# Reading a nanobody interface through mutations

The target, a YopX domain-containing protein from Paenibacillus: MSFTVDQIVHKIDKPFLYVDYNELIEEDIIMLSKIDIKNDYFGVPVSLCEGLEVVGFQKDEDIDGTRDDIIVEGVCILNKTGYFNHVKWVLKIDDKGIRYMSDFLEKGW

The starting binder, a 114-residue nanobody: QVQLVESGGGLVQAGGSLRLSCAASGSIRRIFYQGWYRQAPGKQRELVAAINGDGIIYYADSVKGRFTLSRDNAKNTVYLQMNSLKPEDTAVYYCNVGVGRSYWGQGTQVTVSS

A model of the two together, with the target as the first chain:
């Protein structure tokens, strides 16, 4: 059974932006963009600024090929970590962390 | 639920070495991030060394060349080899493991005497 971000996109009232969960810079900071514009899930450009609330996603598969996508919630901030300095914008992840859609759909938003 | 077991801290003279370890156990589907942070009295907690989901290892500038992070995926254990220790390395060292949510060890004291 697949658990995809497509199932919740209609409920998202914030910029819904791709992130790569392999690209954490710190325990709660993930790379967002090298530049000030990032296309959302629908391909619509979003202007990034400090304080912008974001829902991040990544399409992902389990070993058996079943989709179980990843979702995070956080705030866009400038990258002042000193690491990966070519990445201008990062997402500061909230205390719910990185969640699989299977867990999210069972436990709610 | 995830439990972290930290070990390897203690008192050492400047120029000495210590090896920290952190073993993660419990309900672990995927580890996204493993690392060590430290906090000296009156200072903010700072990243020392980490490995991300791409397997990229990175270090604070203050420890580069002296500290080496490694991991044993079969044991879900990360190690921090600390060589050429300086009094400014004195801090409580915290293991951090991200499995979606972030888990922190209780902390282990490292004290480097001059």
């Amino acid at each position: 059974m697949s658990f995809t971000v497509d199932q919740i996109v209609h409920k998202i009232d914030k910029p819904f932006l791709y992130v790569d969960y392999n690209e954490l810079i710190e325990e709660d900071i993930i790379m967002l963009s090298k530049i000030d514009i990032k296309n959302d899930y629908f391909g619509v450009p979003v202007s990034l600024c400090e304080g912008l609330e974001v829902v991040g996603f990544q399409k992902d598969e389990d070993i058996d090929g079943t989709r179980d996508d990843i979702i995070v919630e956080g705030v866009c901030i400038l990258n002042k970590t000193g690491y990966f300095n070519h990445v201008k914008w990062v997402l500061k992840i909230d205390d719910k962390g990185i969640r699989y859609m299977s867990d999210f759909l069972e436990k709610g938003w | 639920q995830v439990q972290l077991v930290e070990s390897g801290g203690g008192l050492v003279q400047a120029g000495g070495s210590l090896r920290l370890s952190c073993a993660a156990s419990g309900s672990i589907r995927r580890i996204f991030y493993q690392g060590w942070y430290r906090q000296a009295p009156g200072k903010q907690r700072e990243l020392v060394a980490a490995i991300n989901g791409d397997g990229i290892i990175y270090y604070a500038d203050s420890v580069k060349g002296r500290f080496t992070l490694s991991r044993d995926n079969a044991k879900n254990t990360v190690y921090l080899q600390m060589n050429s220790l300086k009094p400014e390395d004195t801090a409580v060292y915290y293991c951090n493991v991200g499995v979606g949510r972030s888990y922190w060890g209780q902390g282990t004291q490292v004290t480097v005497s001059s």

The site lay mostly on target loops: an acidic stretch from D20 to E27, the carboxylates of D60, D62 and D68, and nonpolar surfaces at Y83, F84, I98 and Y100. Residues are numbered sequentially along each chain, with no antibody scheme.

All structures and binding effects here were computed, and none was measured. Each trial mutated the baseline, the best binder so far, and its mutations were kept only if the variant scored higher.

## Trial 1: G53->S/R101->K

G53->S/R101->K reduced predicted binding. In CDR2, G53 had made a backbone-to-backbone hydrogen bond with target N22; serine still bonded to N22, but without that main-chain pairing. Lysine, like the arginine it replaced in CDR3, only grazed the target. Losing glycine's backbone freedom may have been the cost.

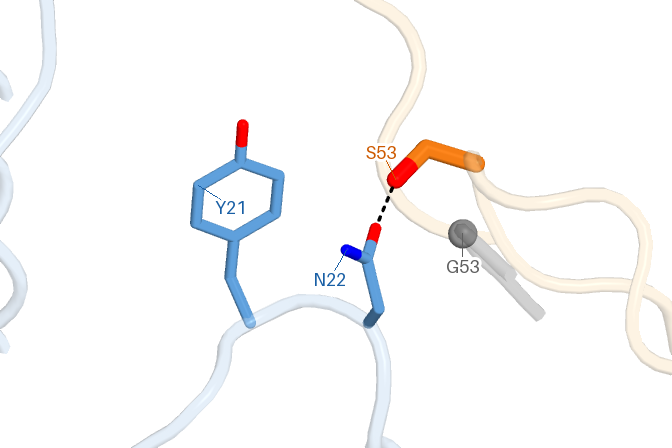
G53->S beside target Y21 and N22, with the old side chain gray, the new one orange and target residues blue. Only one of the repeated predictions is pictured each time, with dashes for its possible hydrogen bonds; a bond that most other predictions lack is treated as absent in the text.

## Trial 2: Y33->A/Y59->I

Y33->A/Y59->I was computed to be strongly unfavorable, and the complex could not be modelled reliably. Y33 in CDR1 had rested against target L24, E26 and E27, whereas Y59 in CDR2 merely brushed target Y83. Replacing a well-packed ring with a methyl group was the likelier cause.

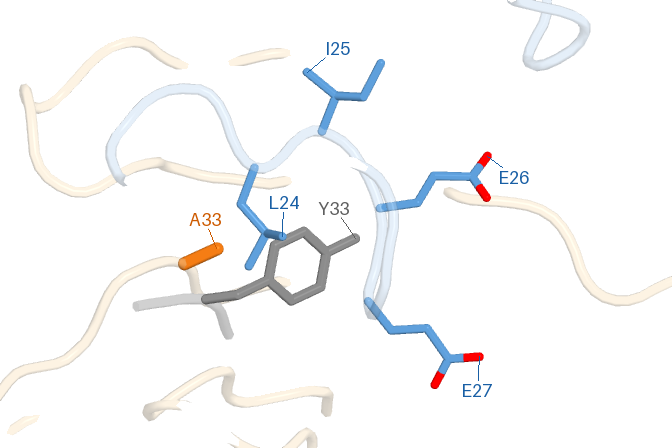
Y33->A with target residues L24 to E27.

## Trial 3: Y33->F/N52->S

Y33->F/N52->S was far inferior by the score. Phenylalanine preserved tyrosine's packing on target L24, E26 and E27. In CDR2, however, the shorter serine lost N52's hydrogen bond to the target's N22 backbone, and binder L47 came away from target Y83. These contacts cast more suspicion on the serine.

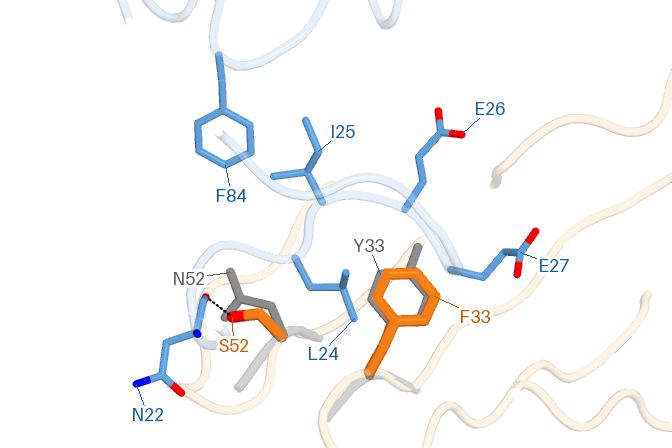
Y33->F/N52->S near target N22, L24, E26 and E27.

## Trial 4: R29->V/G100->F

With R29->V/G100->F, predicted binding fell sharply and no dependable pose emerged. R29 in CDR1 had formed salt bridges with target D62 and D68, which valine cannot do. G100 in CDR3 had hydrogen-bonded backbone to backbone with target I98, a close approach that a bulky ring could obstruct.

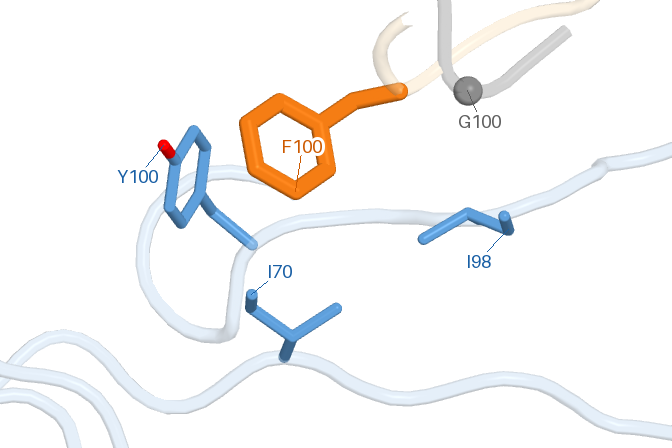
G100->F near target I70, I98 and Y100.

## Trial 5: R29->K/Y59->D

R29->K/Y59->D also greatly reduced predicted binding, leaving the pose uncertain. Lysine kept the positive charge but lacked arginine's broad, flat guanidinium group, which had reached target D62 and D68 while the side chain lay against target Y100. Aspartate at binder position 59 also added negative charge near an acidic target, so either mutation could have hurt.

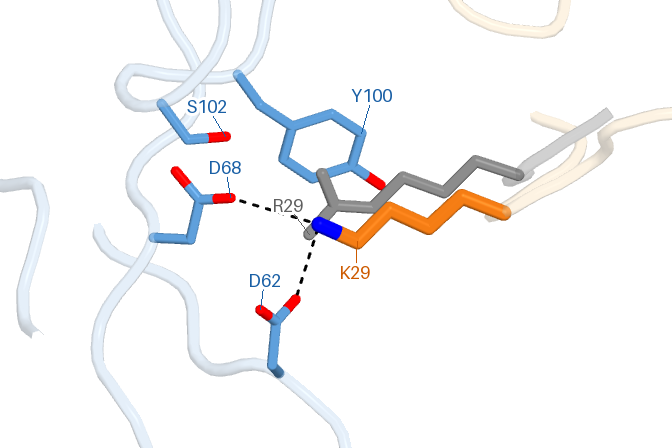
R29->K among target D62, D68, Y100 and S102.

## Trial 6: R30->Q/D54->N

R30->Q/D54->N was computed to be unfavorable. R30 in CDR1 had formed a salt bridge with target D60 and both packed against and hydrogen-bonded to target Y21; glutamine only skimmed target N22. In CDR2, asparagine kept D54's packing on N22 while removing a negative charge near target D20 and E23. Any relief of repulsion was apparently outweighed.

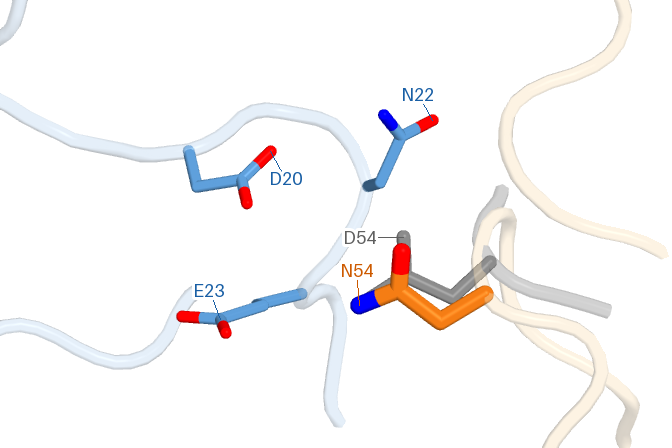
D54->N beside target D20, N22 and E23.

## Trial 7: F32->V/N52->L

F32->V/N52->L scored far below the baseline and gave no trustworthy pose. F32 in CDR1 had sat among target Y21, I98 and Y100, a nonpolar patch that valine was probably too small to span. Leucine's side chain, meanwhile, could not replace N52's hydrogen bond to the target's N22 backbone.

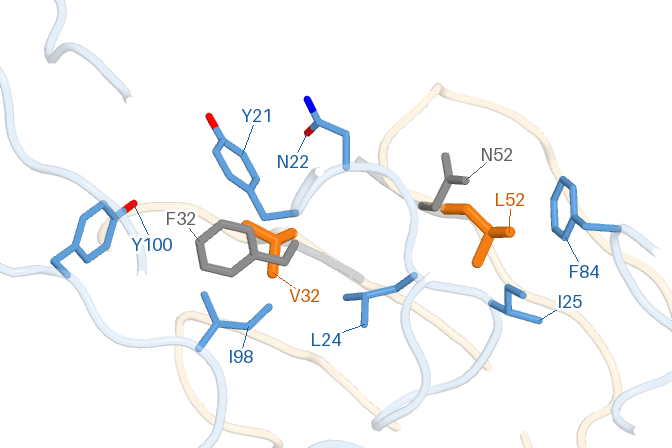
F32->V/N52->L laid onto the baseline pose, near target Y21, N22, I98 and Y100.

## Trial 8: R30->G/R101->S

Predicted binding was much reduced by R30->G/R101->S, and the binder could not be placed with confidence. Glycine removed the side chain that had engaged target Y21 and D60. R101 had lain only loosely by target K96 and I98, but losing both arginines may have weakened the overall attraction to this acidic surface.

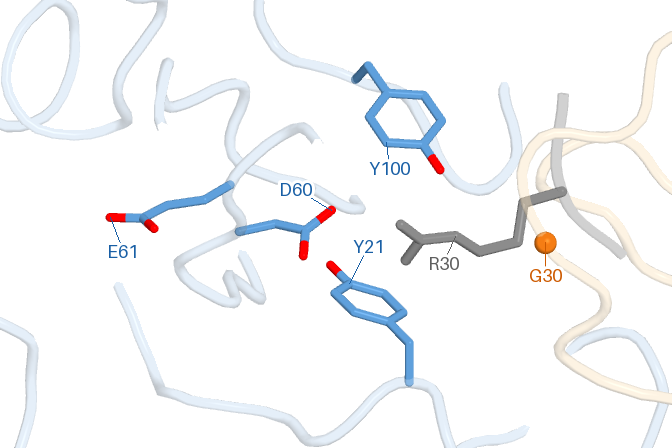
R30->G near target Y21, D60, E61 and Y100.

## Trial 9: G53->M/G100->D

G53->M/G100->D was highly unfavorable in the computation, with no reliable complex to inspect. Both glycines had made main-chain hydrogen bonds, G53 to target N22 and G100 to target I98. Glycine permits close approaches and backbone angles that other residues disfavor, so either new side chain might have disturbed these pairings.

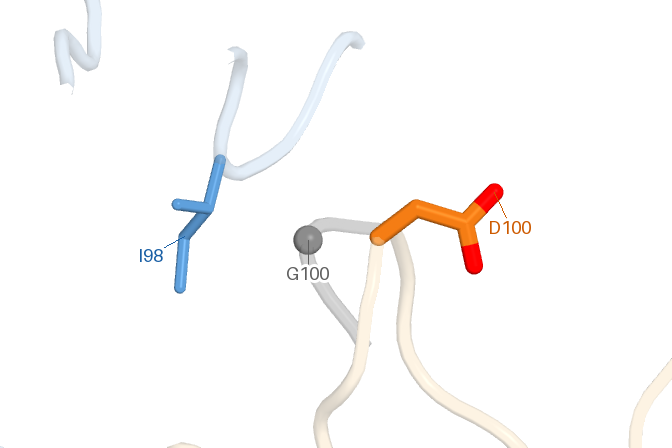
G100->D next to target I98.

## Trial 10: Y33->R/Y59->I

Y33->R/Y59->I was markedly inferior by the score. Arginine packed on target L24 and E26 and hydrogen-bonded to the I25 backbone, but gave up the contact with E27 and formed no salt bridge. Isoleucine made no consistent contact. Binder G53 and Y58 lost their bonds to the backbones of target N22 and L24. Despite the nearby acids, position 33 seemed better served by a ring, although Y59->I again clouded the comparison.

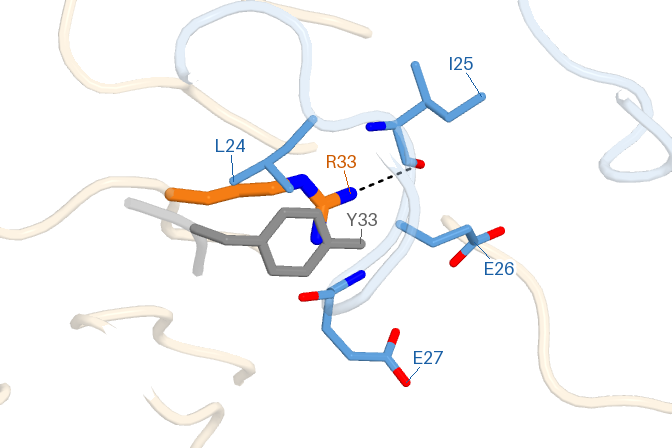
Y33->R against target L24 to E27.

## Trial 11: Y33->Q/S102->Y

For Y33->Q/S102->Y, predicted binding dropped steeply and the pose was unresolved. Glutamine removed the ring lying on target L24, E26 and E27. In CDR3, tyrosine replaced the small serine that had hydrogen-bonded to E27, probably carrying the hydroxyl too far out. Both mutations thus altered the binder's hold on the same glutamate.

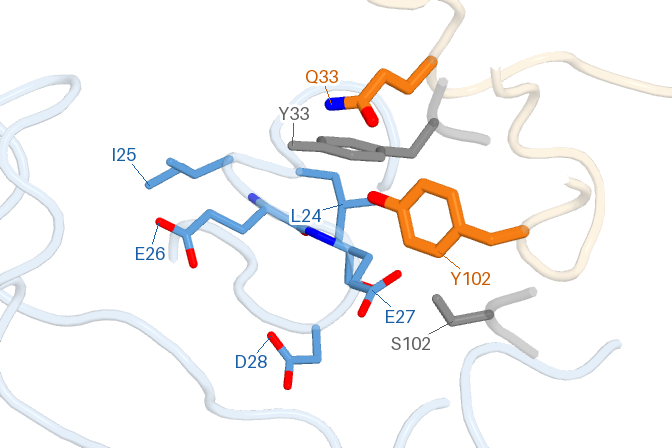
Y33->Q/S102->Y around target L24 to D28.

## Trial 12: F32->V/D54->Q

F32->V/D54->Q was computed to be very unfavorable. Valine touched target Y21 and N22 but fell short of I98 and Y100, and glutamine made only glancing contact with N22 and E23. Binder R29 gained a salt bridge to target D60, yet binder N52, N96 and G100 lost their links to target N22, E27 and I98, respectively. This suggested that the binder had shifted on the site.

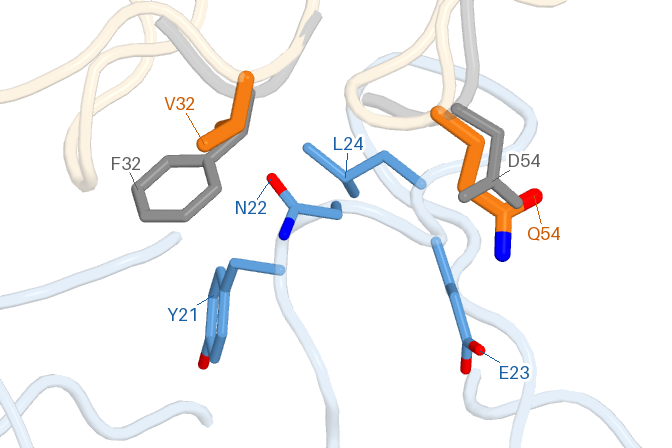
F32->V/D54->Q near target Y21 to L24, with the old binder laid onto the new pose.

## Trial 13: R29->K/Y59->M

R29->K/Y59->M ranked far below the baseline and yielded no convincing pose. Lysine had now fared badly alongside both a charged and a nonpolar replacement for the peripheral Y59. That strengthened the inference that target D62 and D68 favored arginine's shape as well as its charge, though the loss of Y59 could not be ruled out as the cause.

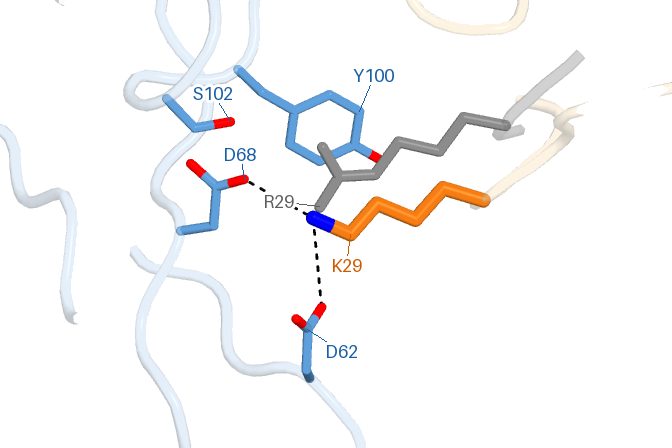
R29->K with target D62, D68, Y100 and S102.

## Trial 14: F32->L/D54->T

F32->L/D54->T substantially reduced predicted binding. Leucine retained only Y21 among phenylalanine's target partners. Threonine made a backbone hydrogen bond with target N22 and packed on E23, while binder N52 switched to target L24. As with valine at position 32, binder G100 lost its bond to target I98, hinting that the F32 ring helped hold CDR3 against the target.

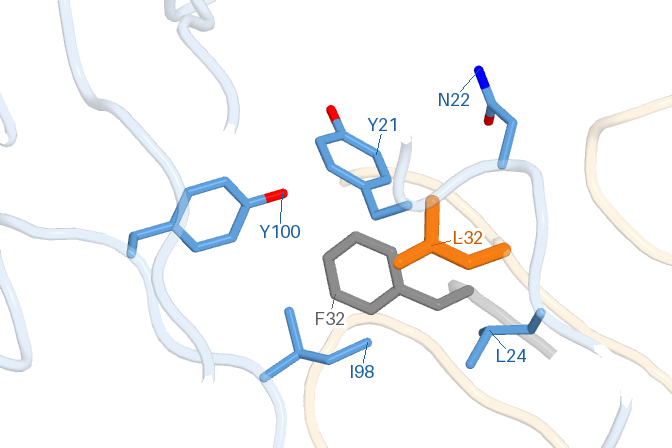
F32->L near target Y21, N22, L24, I98 and Y100.

## Trial 15: R30->F/Y58->V

R30->F/Y58->V was computed to be severely unfavorable, with no credible pose. Phenylalanine could not reproduce R30's polar interactions with target Y21 and D60. Y58 in CDR2 had done two jobs, hydrogen-bonding to the backbone of target L24 and I25 and packing on I25, Y83 and F84. Valine had neither the hydroxyl nor the reach.

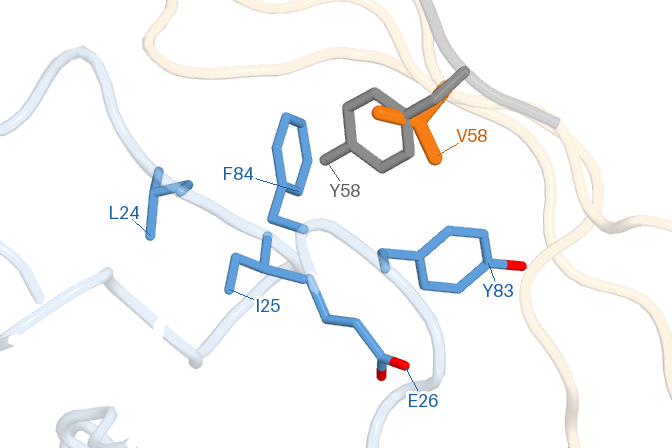
Y58->V laid onto the baseline pose, beside target L24, I25, Y83 and F84.

## Trial 16: R29->H/G100->L

By the score, R29->H/G100->L was far inferior, and its placement was uncertain. Histidine, shorter and mostly neutral, was a poor substitute for arginine between target D62 and D68. Leucine, like phenylalanine and aspartate before it, may have crowded the backbone pairing with target I98.

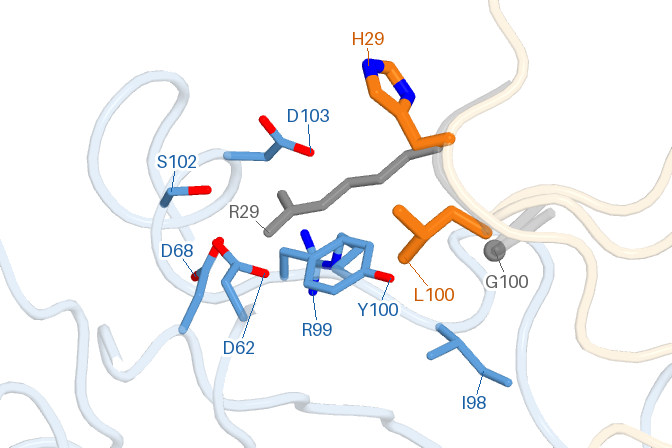
R29->H/G100->L laid onto the baseline pose, near target D62, D68, I98 and Y100.

## Trial 17: Y33->F/G98->A

Y33->F/G98->A improved predicted binding and became the new baseline. Phenylalanine kept the packing on target L24, E26 and E27 and added I25. In CDR3, alanine lightly touched E27, where glycine had made no lasting contact. The framework also engaged more closely: binder Y37 hydrogen-bonded to target E26, L47 packed on it, and the A60 backbone bonded to target Y83.

Dropping the hydroxyl may have let the ring settle, and alanine may have steadied CDR3, but neither was tested alone. The result did suggest that N52->S had been the problem in trial 3.

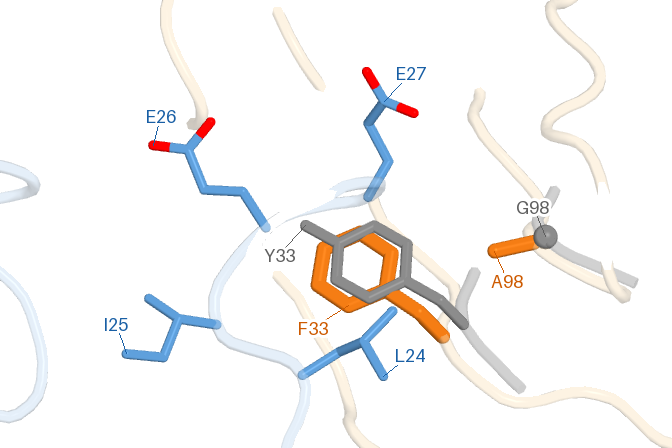
Y33->F/G98->A along target L24 to E27.

## Trial 18: R30->L/G53->N

Against the new baseline, R30->L/G53->N greatly reduced predicted binding and left no reliable pose, so it was discarded. Leucine could not keep R30's salt bridge with target D60. Asparagine replaced the glycine paired with the target's N22 backbone, where serine and methionine had also appeared in inferior variants.

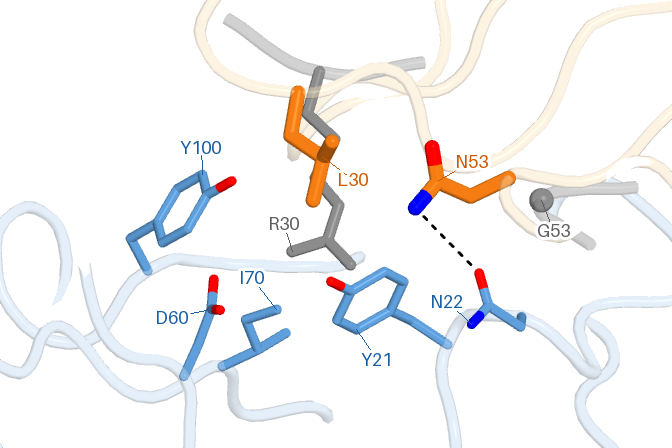
R30->L/G53->N near target Y21, N22 and D60.

## Trial 19: I56->V/V99->A

I56->V/V99->A was computed to be favorable and was carried forward. In CDR2, valine only brushed target F84, where isoleucine had packed, and position 99 in CDR3 made no stable contact before or after. Binder R30 regained its packing on target Y21, while D54 lost a backbone bond to target N22. These contacts did not clearly explain the gain.

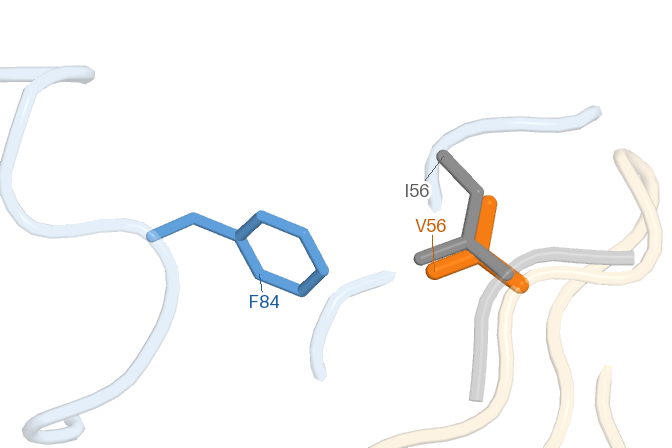
I56->V beside target F84.

## The final design

The best design carried Y33->F/I56->V/G98->A/V99->A. Its predicted binding was much improved over the start, and its interface was modelled with confidence.

Its sequence: QVQLVESGGGLVQAGGSLRLSCAASGSIRRIFFQGWYRQAPGKQRELVAAINGDGVIYYADSVKGRFTLSRDNAKNTVYLQMNSLKPEDTAVYYCNVAAGRSYWGQGTQVTVSS

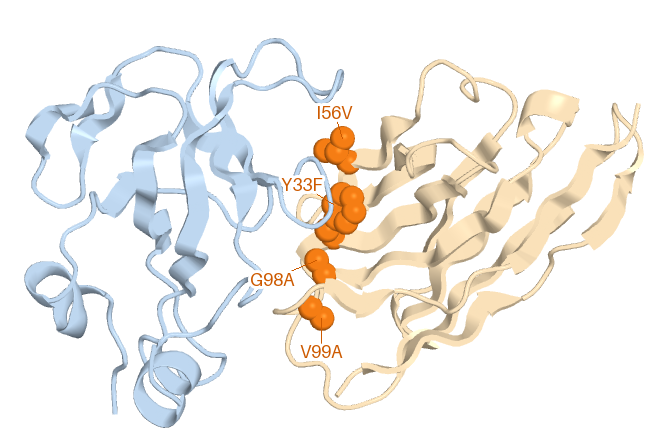
The final complex, with the target pale blue, the binder pale orange and the mutated side chains as orange spheres.

## What this target wants from a binder

The predictions favored arginine at binder position 29, bridging target D62 and D68, and at position 30, beside target Y21. They favored aromatic rings at three positions: F32 on target Y21, I70, I98 and Y100; F33 along target L24 to E27; and Y58, bonding to the L24 and I25 backbone while packing on target Y83 and F84.

Glycine was preferred at binder positions 53 and 100, where the main chain paired with target N22 and I98. Target E27 was held by binder Y37, N96, S102 and W104, with the small hydroxyl of S102 supplying a hydrogen bond. Small nonpolar residues suited binder positions 56, 98 and 99.

The predictions argued against replacing those arginines or glycines, putting nonaromatic residues at 32, 33 or 58, or exchanging N52. No variant that removed binder D54's charge came out ahead, despite its acidic neighbors. Because every trial paired two mutations, these preferences remain inferences about the individual positions.